The target is subtilisin inhibitor CLSI-I-like, from Malvales.

Target sequence: MAENQHSQPSEKQPGESTDSTPVLPRTYGSLLGSNTPPKMEWPELVGLTPAEAETKIKEDMPRVHIQVVQANSFVTMDFNQGRVRLFLDPSGKVQRLPRIG

Starting minibinder: QSPAEMAALRKRAMPILEEIVDTANKEGRDAEKVVKKVVRKNRLSARQLDVIIERLGYSIGYYSRIADTPEELAQLKFYKESYEVLKALRAAQ

Co-folded model of the target and the binder:
């Protein structure tokens, strides 16, 4: 049950809360008019090439920055809401599930 | 002191940390060599070094509690070495 019903960014658009059967949230956390949480992860892209993965992520989030991370490479230890990292295996395919961060 | 000045310092710190990481990935993980190259190239001031050292110290503290894989442990080691190099460079200014 959605709990975060506060007056944050009232989205003018979709106000329906729930995916299927029913019910309305209004609670703490996300009190949005939207009943679809933002996509934050792309598990379906594991095993694809970085070009294929970037294309699909950009369909969902056109302005996101994609960082391709080669196998065994360091990255900064930070969280960035406008970035998705593609961690590749040694063969150049997406190894970890891509996610915002 | 002002929020705008703090935001500007933070904006300058992250690109430098990114450059350190990128240089290590491209040229090797010798923290002394990498950090000295980046600091010299960017002509970092004492205030910029202080902010970068603070940010890196926070990351080291967090990672020390959670790093587990060989890659994470190698990165933690590199961060600790980089931290010491930055402190030495700061003390020399």
């Amino acid at each position: 049950m959605a709990e975060n019903q506060h007056s944050q960014p009232s989205e003018k658009q979709p106000g329906e809360s729930t995916d299927s059967t029913p019910v309305l949230p209004r609670t703490y956390g996300s009190l949005l008019g939207s009943n679809t949480p933002p996509k934050m992860e792309w598990p379906e892209l594991v095993g694809l090439t970085p070009a294929e993965a970037e294309t699909k992520i950009k369909e969902d989030m056109p302005r996101v920055h994609i960082q391709v991370v080669q196998a065994n490479s360091f990255v900064t230890m930070d969280f960035n809401q406008g970035r998705v990292r593609l961690f590749l295996d040694p063969s150049g395919k997406v190894q970890r599930l891509p996610r915002i961060g | 002191q002002s929020p705008a000045e703090m935001a500007a310092l933070r904006k300058r710190a992250m690109p430098i940390l990114e450059e350190i990481v990128d240089t290590a990935n491209k040229e090797g993980r010798d923290a002394e060599k990498v950090v000295k190259k980046v600091v010299r190239k960017n002509r970092l001031s004492a205030r910029q070094l202080d902010v970068i050292i603070e940010r890196l110290g926070y990351s080291i503290g967090y990672y020390s509690r959670i790093a587990d894989t060989p890659e994470e442990l190698a990165q933690l080691k590199f961060y600790k070495e980089s931290y010491e190099v930055l402190k030495a460079l700061r003390a020399a200014q």

All structures and effects on binding described here were computed, not measured.

## Round 1: Val21→Met and Asn25→Val

The first variant combined Val21→Met and Asn25→Val in the binder's helix 1, and the predicted verdict was detrimental. In the starting design, Val21 lay against target Phe74, Val75 and Thr76, while Asn25 touched target Ser73 and Phe74 and hydrogen-bonded to the Phe74 backbone. The variant could not be placed reliably. Methionine may have crowded this target loop, and a valine side chain cannot hydrogen-bond. The starting design remained the current lead.

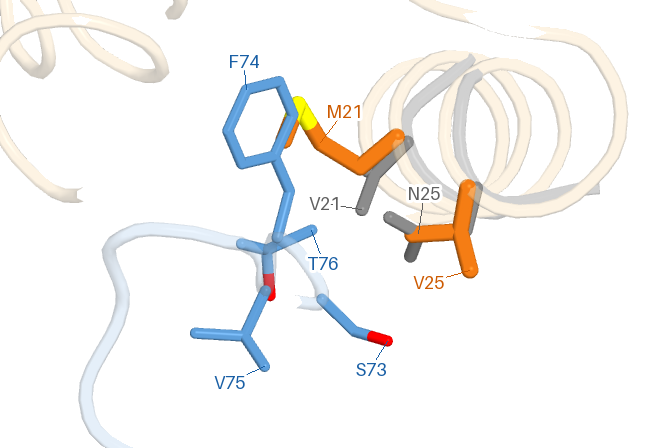
Val21→Met and Asn25→Val, with old side chains in gray, new ones in orange, and target Ser73 to Thr76 in blue. Dashes in these pictures mark polar contacts in a single prediction; the description keeps to bonds found in a majority of the models.

## Round 2: Val21→His and Tyr63→Asn

For Val21→His with Tyr63→Asn, the model predicted severely impaired binding. Tyr63, in binder helix 3, had rested against target Met77, a favorable pairing of aromatic ring and sulfur-containing side chain. No dependable pose emerged, but removing that ring or putting polar histidine in valine's greasy surroundings could each have hurt.

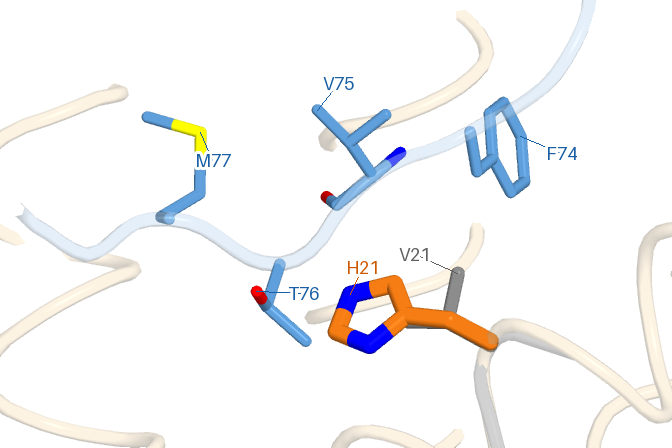
Val21→His beside target Phe74, Val75, Thr76 and Met77.

## Round 3: Gln75→Asn

With Gln75→Asn in helix 4, the binder was expected to bind far more readily. Glutamine had touched target Phe74 and hydrogen-bonded to the backbone of target Val75. Asparagine kept these interactions and also met target Met77.

As the pose shifted, binder Ser59 gained a hydrogen bond to the target Met77 backbone, binder Leu76 settled against that same residue, and binder Tyr79 reached target Thr76. Asparagine carries the same amide on a chain one methylene shorter, which probably let the neighboring surfaces draw together. This variant became the current lead.

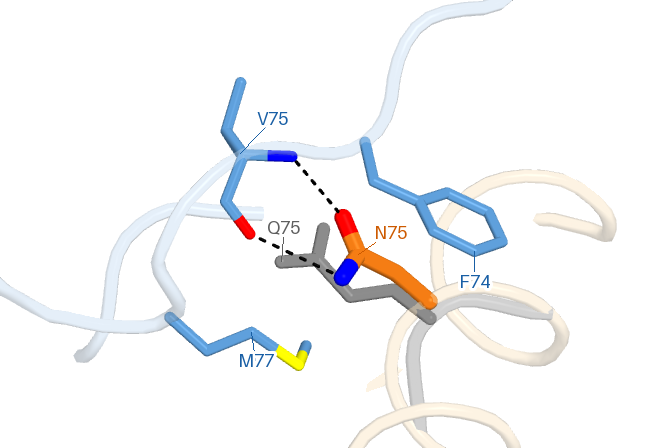
Gln75→Asn with target Phe74, Val75 and Met77.

## Round 4: Arg55→Asn

The computed verdict on Arg55→Asn, in helix 3, was strongly detrimental. Arginine had only grazed target Glu16 and Asp78, and the variant's placement was uncertain. Losing a positive charge near these acidic residues may have mattered, but such faint contacts did not explain so large a drop.

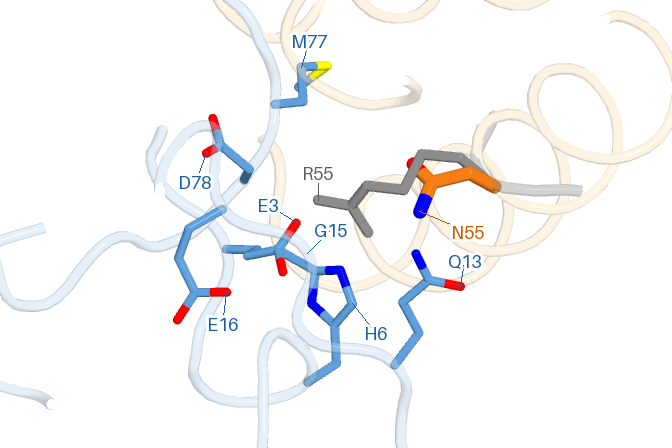
Arg55→Asn with target residues including Glu16, Met77 and Asp78.

## Round 5: Asn75→His

Model output for Asn75→His indicated greatly impaired binding. In the current lead, asparagine fitted against target Phe74 and Met77 while bonding to the target Val75 backbone. Histidine can also form hydrogen bonds, but its larger, rigid ring may have imposed the wrong spacing. There was no trustworthy pose to check this against.

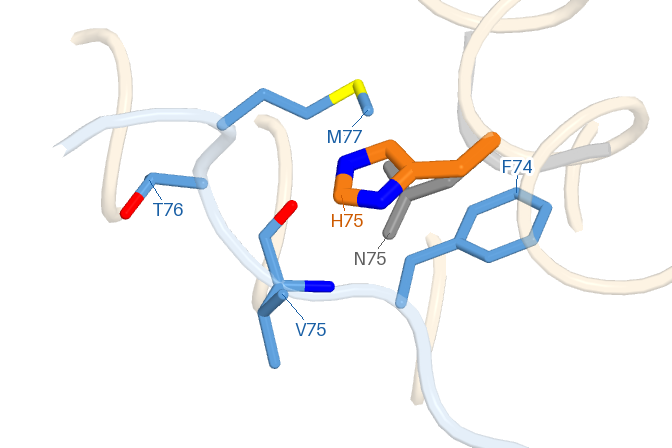
Asn75→His alongside target Phe74 to Met77.

## Round 6: Asn75→Ser

After Asn75→Ser, the binder was predicted to bind much less readily. It had no well-defined position on the target. Serine is polar but shorter than asparagine, so its hydroxyl may have fallen short of the target Val75 backbone while offering less surface to target Phe74 and Met77. Smaller was not automatically better here.

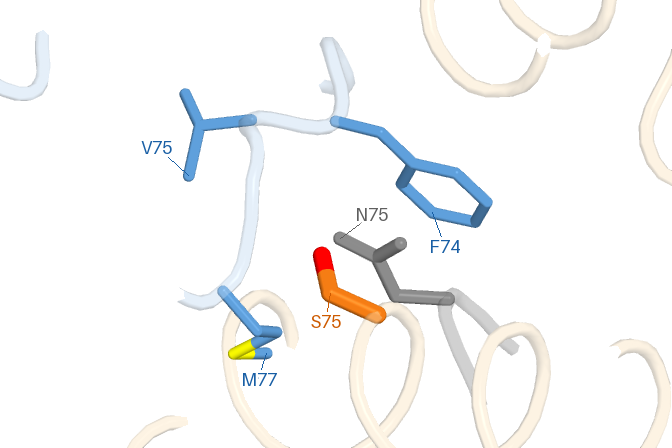
Asn75→Ser near target Phe74, Val75 and Met77.

## Round 7: Glu72→Val and Asn75→Leu

The helix 4 pair Glu72→Val and Asn75→Leu was scored as highly detrimental to predicted binding. Glu72 had only brushed target Met77, whereas Asn75 had held the target backbone. Leucine resembles asparagine in shape but lacks its amide, making it the likelier cause, although the swaps were not separated and the pose was unresolved.

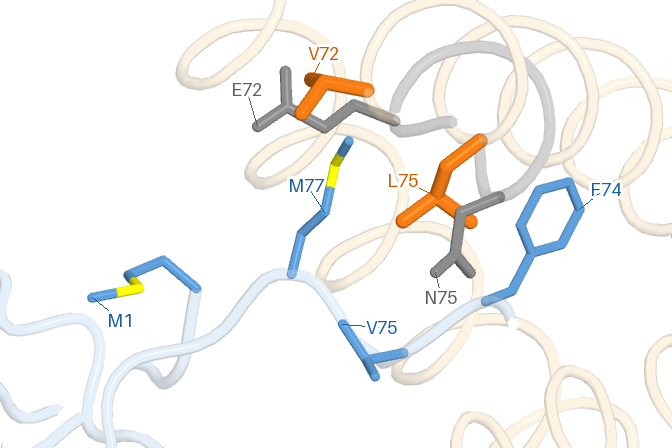
Glu72→Val and Asn75→Leu with target Met1, Phe74, Val75 and Met77.

## Round 8: Leu17→Tyr and Asn25→Thr

For Leu17→Tyr with Asn25→Thr, both in helix 1, the prediction was sharply impaired binding. Leu17 had made only glancing contact with target Thr76, and the model found no convincing arrangement for the variant. Short, branched threonine may have missed asparagine's bond to the target Phe74 backbone, or tyrosine may have been too bulky.

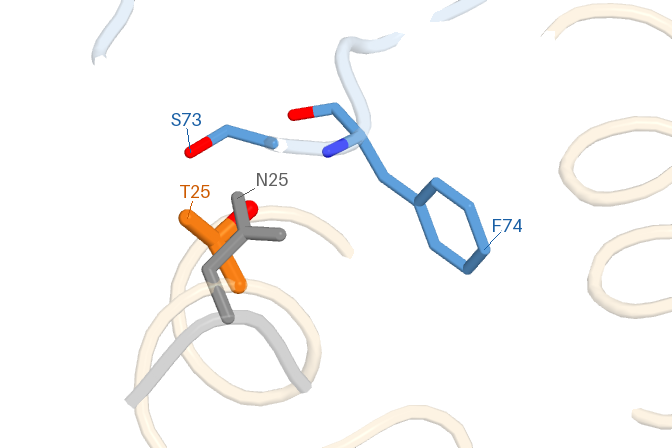
Asn25→Thr beside target Ser73 and Phe74.

## Round 9: Arg10→Leu and Asn25→Glu

Carrying Arg10→Leu and Asn25→Glu in helix 1, the binder was expected to engage the target far less readily. Arg10 had no lasting target contact, so suspicion fell on position 25. Charged glutamate is longer than asparagine and cannot donate a hydrogen bond, which could have spoiled the link to the target Phe74 backbone. With paired swaps and an uncertain pose, this remained an inference.

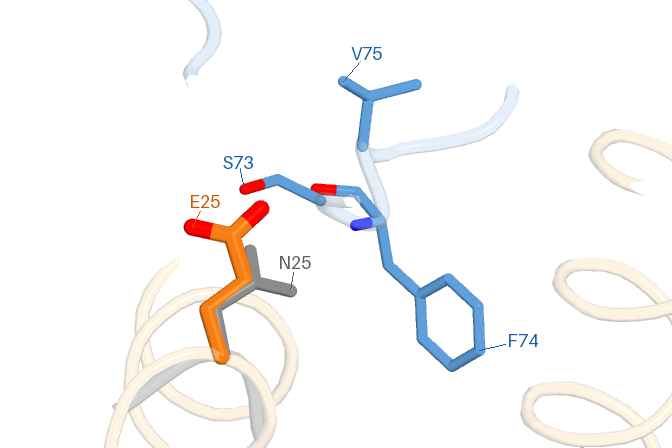
Asn25→Glu with target Ser73, Phe74 and Val75.

## Round 10: Tyr58→Gln

The modelled verdict on Tyr58→Gln, in helix 3, was inconsequential. The pose moved, but neither side chain held a steady contact with the target, suggesting that the interface had little use for this ring. The current lead still carried only Gln75→Asn.

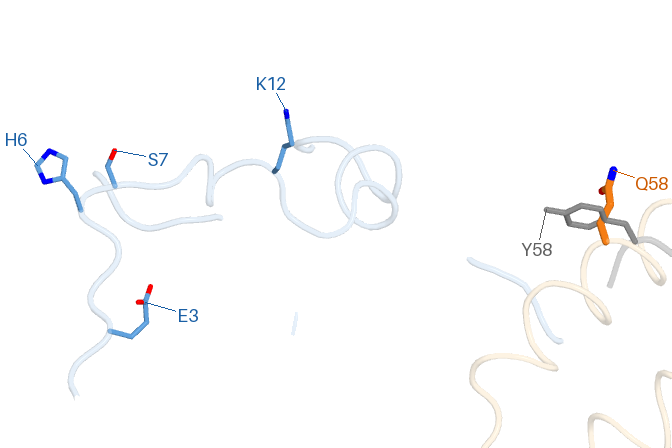
Tyr58→Gln with target Glu3, His6, Ser7 and Lys12.

## Round 11: Glu71→Leu and Tyr79→His

Model output for Glu71→Leu with Tyr79→His, both in helix 4, pointed to improved binding. Glu71 had scarcely reached target Arg96, whereas leucine lay against target Asn72 and Phe74 in a shifted pose. His79 kept tyrosine's contact with target Met77 but lost the hydrogen bond to its backbone and the contact with target Thr76. Binder Asn75 also lost touch with Met77.

New hydrophobic cover for target Phe74 plausibly outweighed these losses, though neither swap was tested alone. Both were carried forward with Asn75 as the current lead.

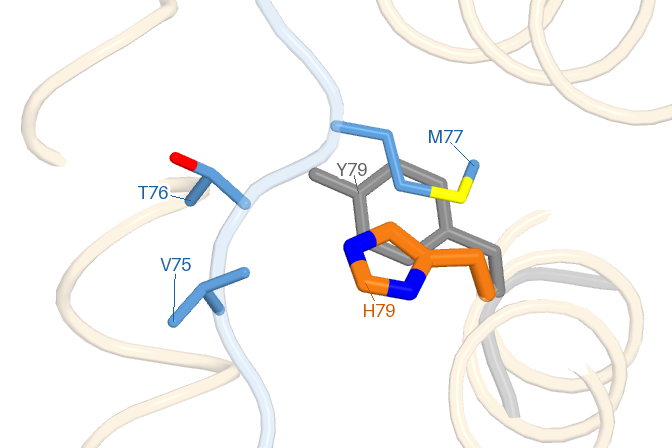
Tyr79→His beside target Val75, Thr76 and Met77.

## Round 12: Tyr58→Trp

With Tyr58→Trp, the binder was predicted to bind about as before. Despite a change in pose, the larger ring found no stable target contact, just as tyrosine had found none. Position 58 thus appeared tolerant of quite different side chains, and the swap was not kept.

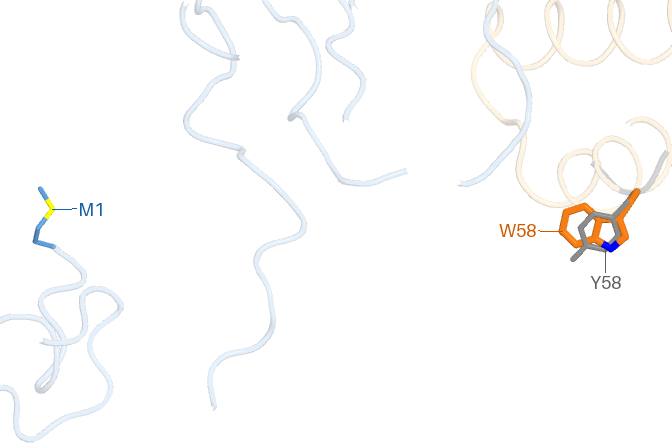
Tyr58→Trp shown with target Met1.

## Round 13: Asn25→Ser and His79→Leu

Scoring Asn25→Ser with His79→Leu gave a strongly detrimental prediction. Asn25 had bonded to the target Phe74 backbone and His79 had leaned on target Met77, but the variant could not be positioned with confidence. Leucine is usually a reasonable neighbor for methionine, so serine's shorter reach was a plausible cause, though not an isolated one.

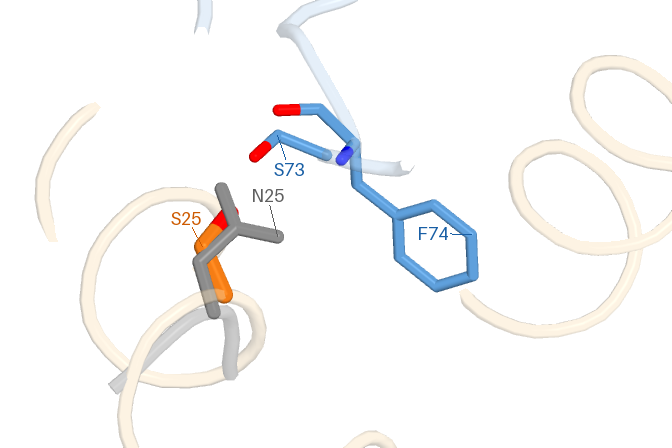
Asn25→Ser next to target Ser73 and Phe74.

## Round 14: Tyr63→Leu

For Tyr63→Leu, the computed result was impaired binding. In the current lead, tyrosine spanned target Met77 and Asp78 and hydrogen-bonded to the Asp78 backbone. Leucine retained only the Met77 contact.

In the altered pose, binder Tyr62 reached target Met77, but binder Leu76 and His79 lost it, and binder Glu18 came close to the like-charged target Asp78. Hydrophobicity alone apparently could not replace tyrosine's reach and hydroxyl group.

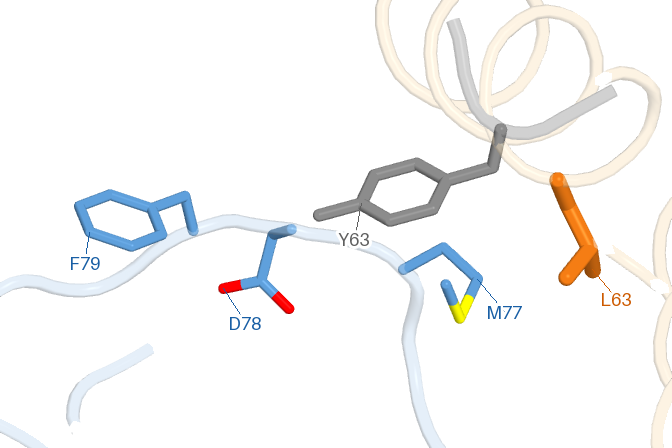
Tyr63→Leu with target Met77, Asp78 and Phe79.

## Round 15: Asn75→His

When Asn75→His was made alongside Leu71 and His79, the binder was expected to bind far less readily. Histidine preserved the contact with target Phe74 and the bond to the target Val75 backbone, and added packing against Val75 and Met77. However, the pose shifted, separating binder Ala74 from target Phe74 and costing binder Tyr63 its packing against target Asp78. The ring seemed to gain local contacts at the expense of the wider fit.

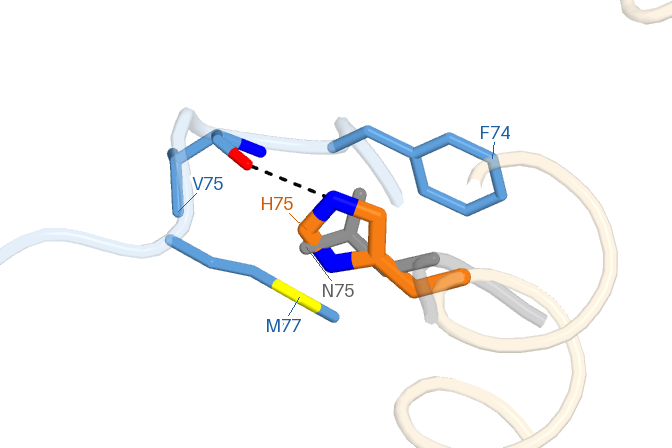
Asn75→His among target Phe74, Val75 and Met77.

## Round 16: Val21→Ala

The Val21→Ala variant received a detrimental verdict from the model. Valine's branched side chain had covered target Phe74, Val75 and Thr76, while alanine's methyl group reached only Val75. Binder Asn75 regained contact with target Met77 as the pose adjusted, but this apparently did not repay the lost packing.

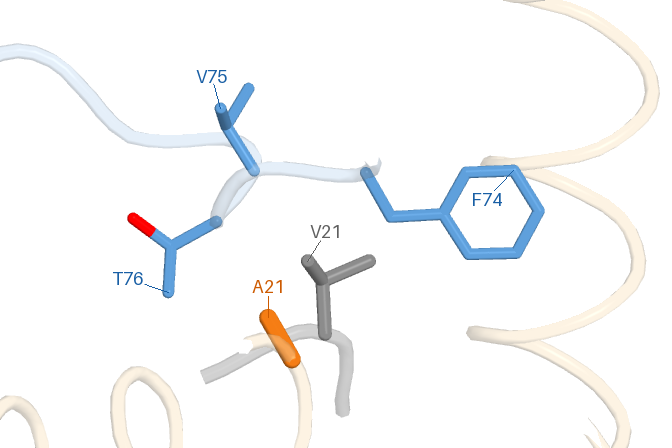
Val21→Ala facing target Phe74, Val75 and Thr76.

## Round 17: Tyr58→Phe and Asn75→Leu

Model output for Tyr58→Phe with Asn75→Leu showed heavily impaired binding. Position 58 still had no steady target contact. In a shifted pose, Leu75 touched target Phe74, Val75 and Met77 but made no backbone hydrogen bond. Since other swaps at position 58 had been neutral, replacing asparagine was the more probable cause.

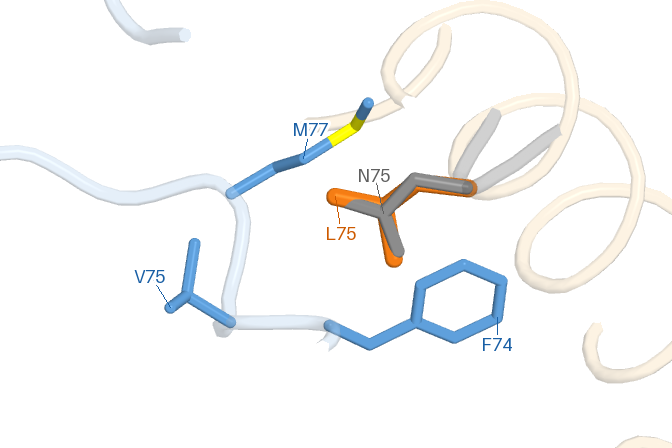
Asn75→Leu beside target Phe74, Val75 and Met77.

## What the predictions favored

The best design overall came from round 11. It carried Glu71→Leu, Gln75→Asn and Tyr79→His, had a confidently modelled interface, and was predicted to bind far better than the start.

Final sequence: QSPAEMAALRKRAMPILEEIVDTANKEGRDAEKVVKKVVRKNRLSARQLDVIIERLGYSIGYYSRIADTPLELANLKFHKESYEVLKALRAAQ

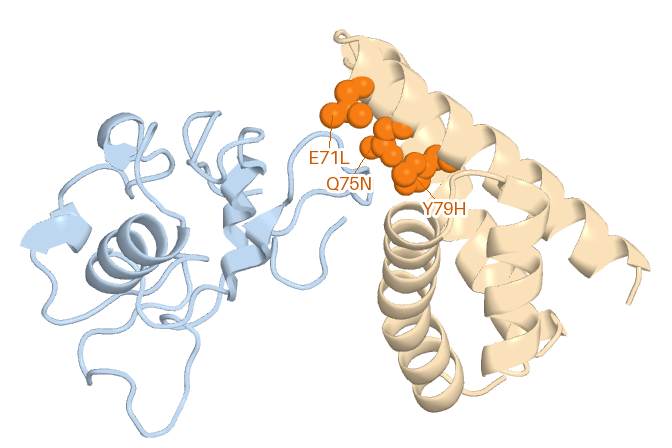
The whole final complex, with the target in pale blue, the binder in pale orange, and binder Leu71, Asn75 and His79 as orange spheres.

The predictions favored a binder that covered the target loop from Asn72 to Asp78, surrounding its Phe74 and Met77 with largely nonpolar surfaces while hydrogen-bonding to its backbone. Binder Val21, Leu71, Ala74 and Phe78 gathered around target Phe74, and binder Tyr63, Leu76 and His79 around target Met77. Binder Asn25, Arg29, Ser59, Tyr63 and Asn75 supplied the backbone bonds. Binder Met14 and Glu18 lay against target Thr76, and binder Glu72 formed a salt bridge with target Arg96, though many of these positions were never varied alone.

The clearest preference was for asparagine's short amide at binder position 75. Glutamine and histidine could make the same backbone bond yet fared far worse, so spacing seemed to matter as much as bonding ability. Position 21 did best with compact, branched valine, and position 63 with tyrosine's ring and hydroxyl. Leu71 and His79 were favored as a pair. Every variant lacking Asn25 fared worse, although each carried another swap, and Arg55 was worth keeping despite its faint contacts. Position 58 was permissive.

The predictions argued against trading backbone-bonding side chains for purely greasy ones, shrinking Val21, or adding bulk at position 75 that made more local contacts but disturbed the surrounding fit.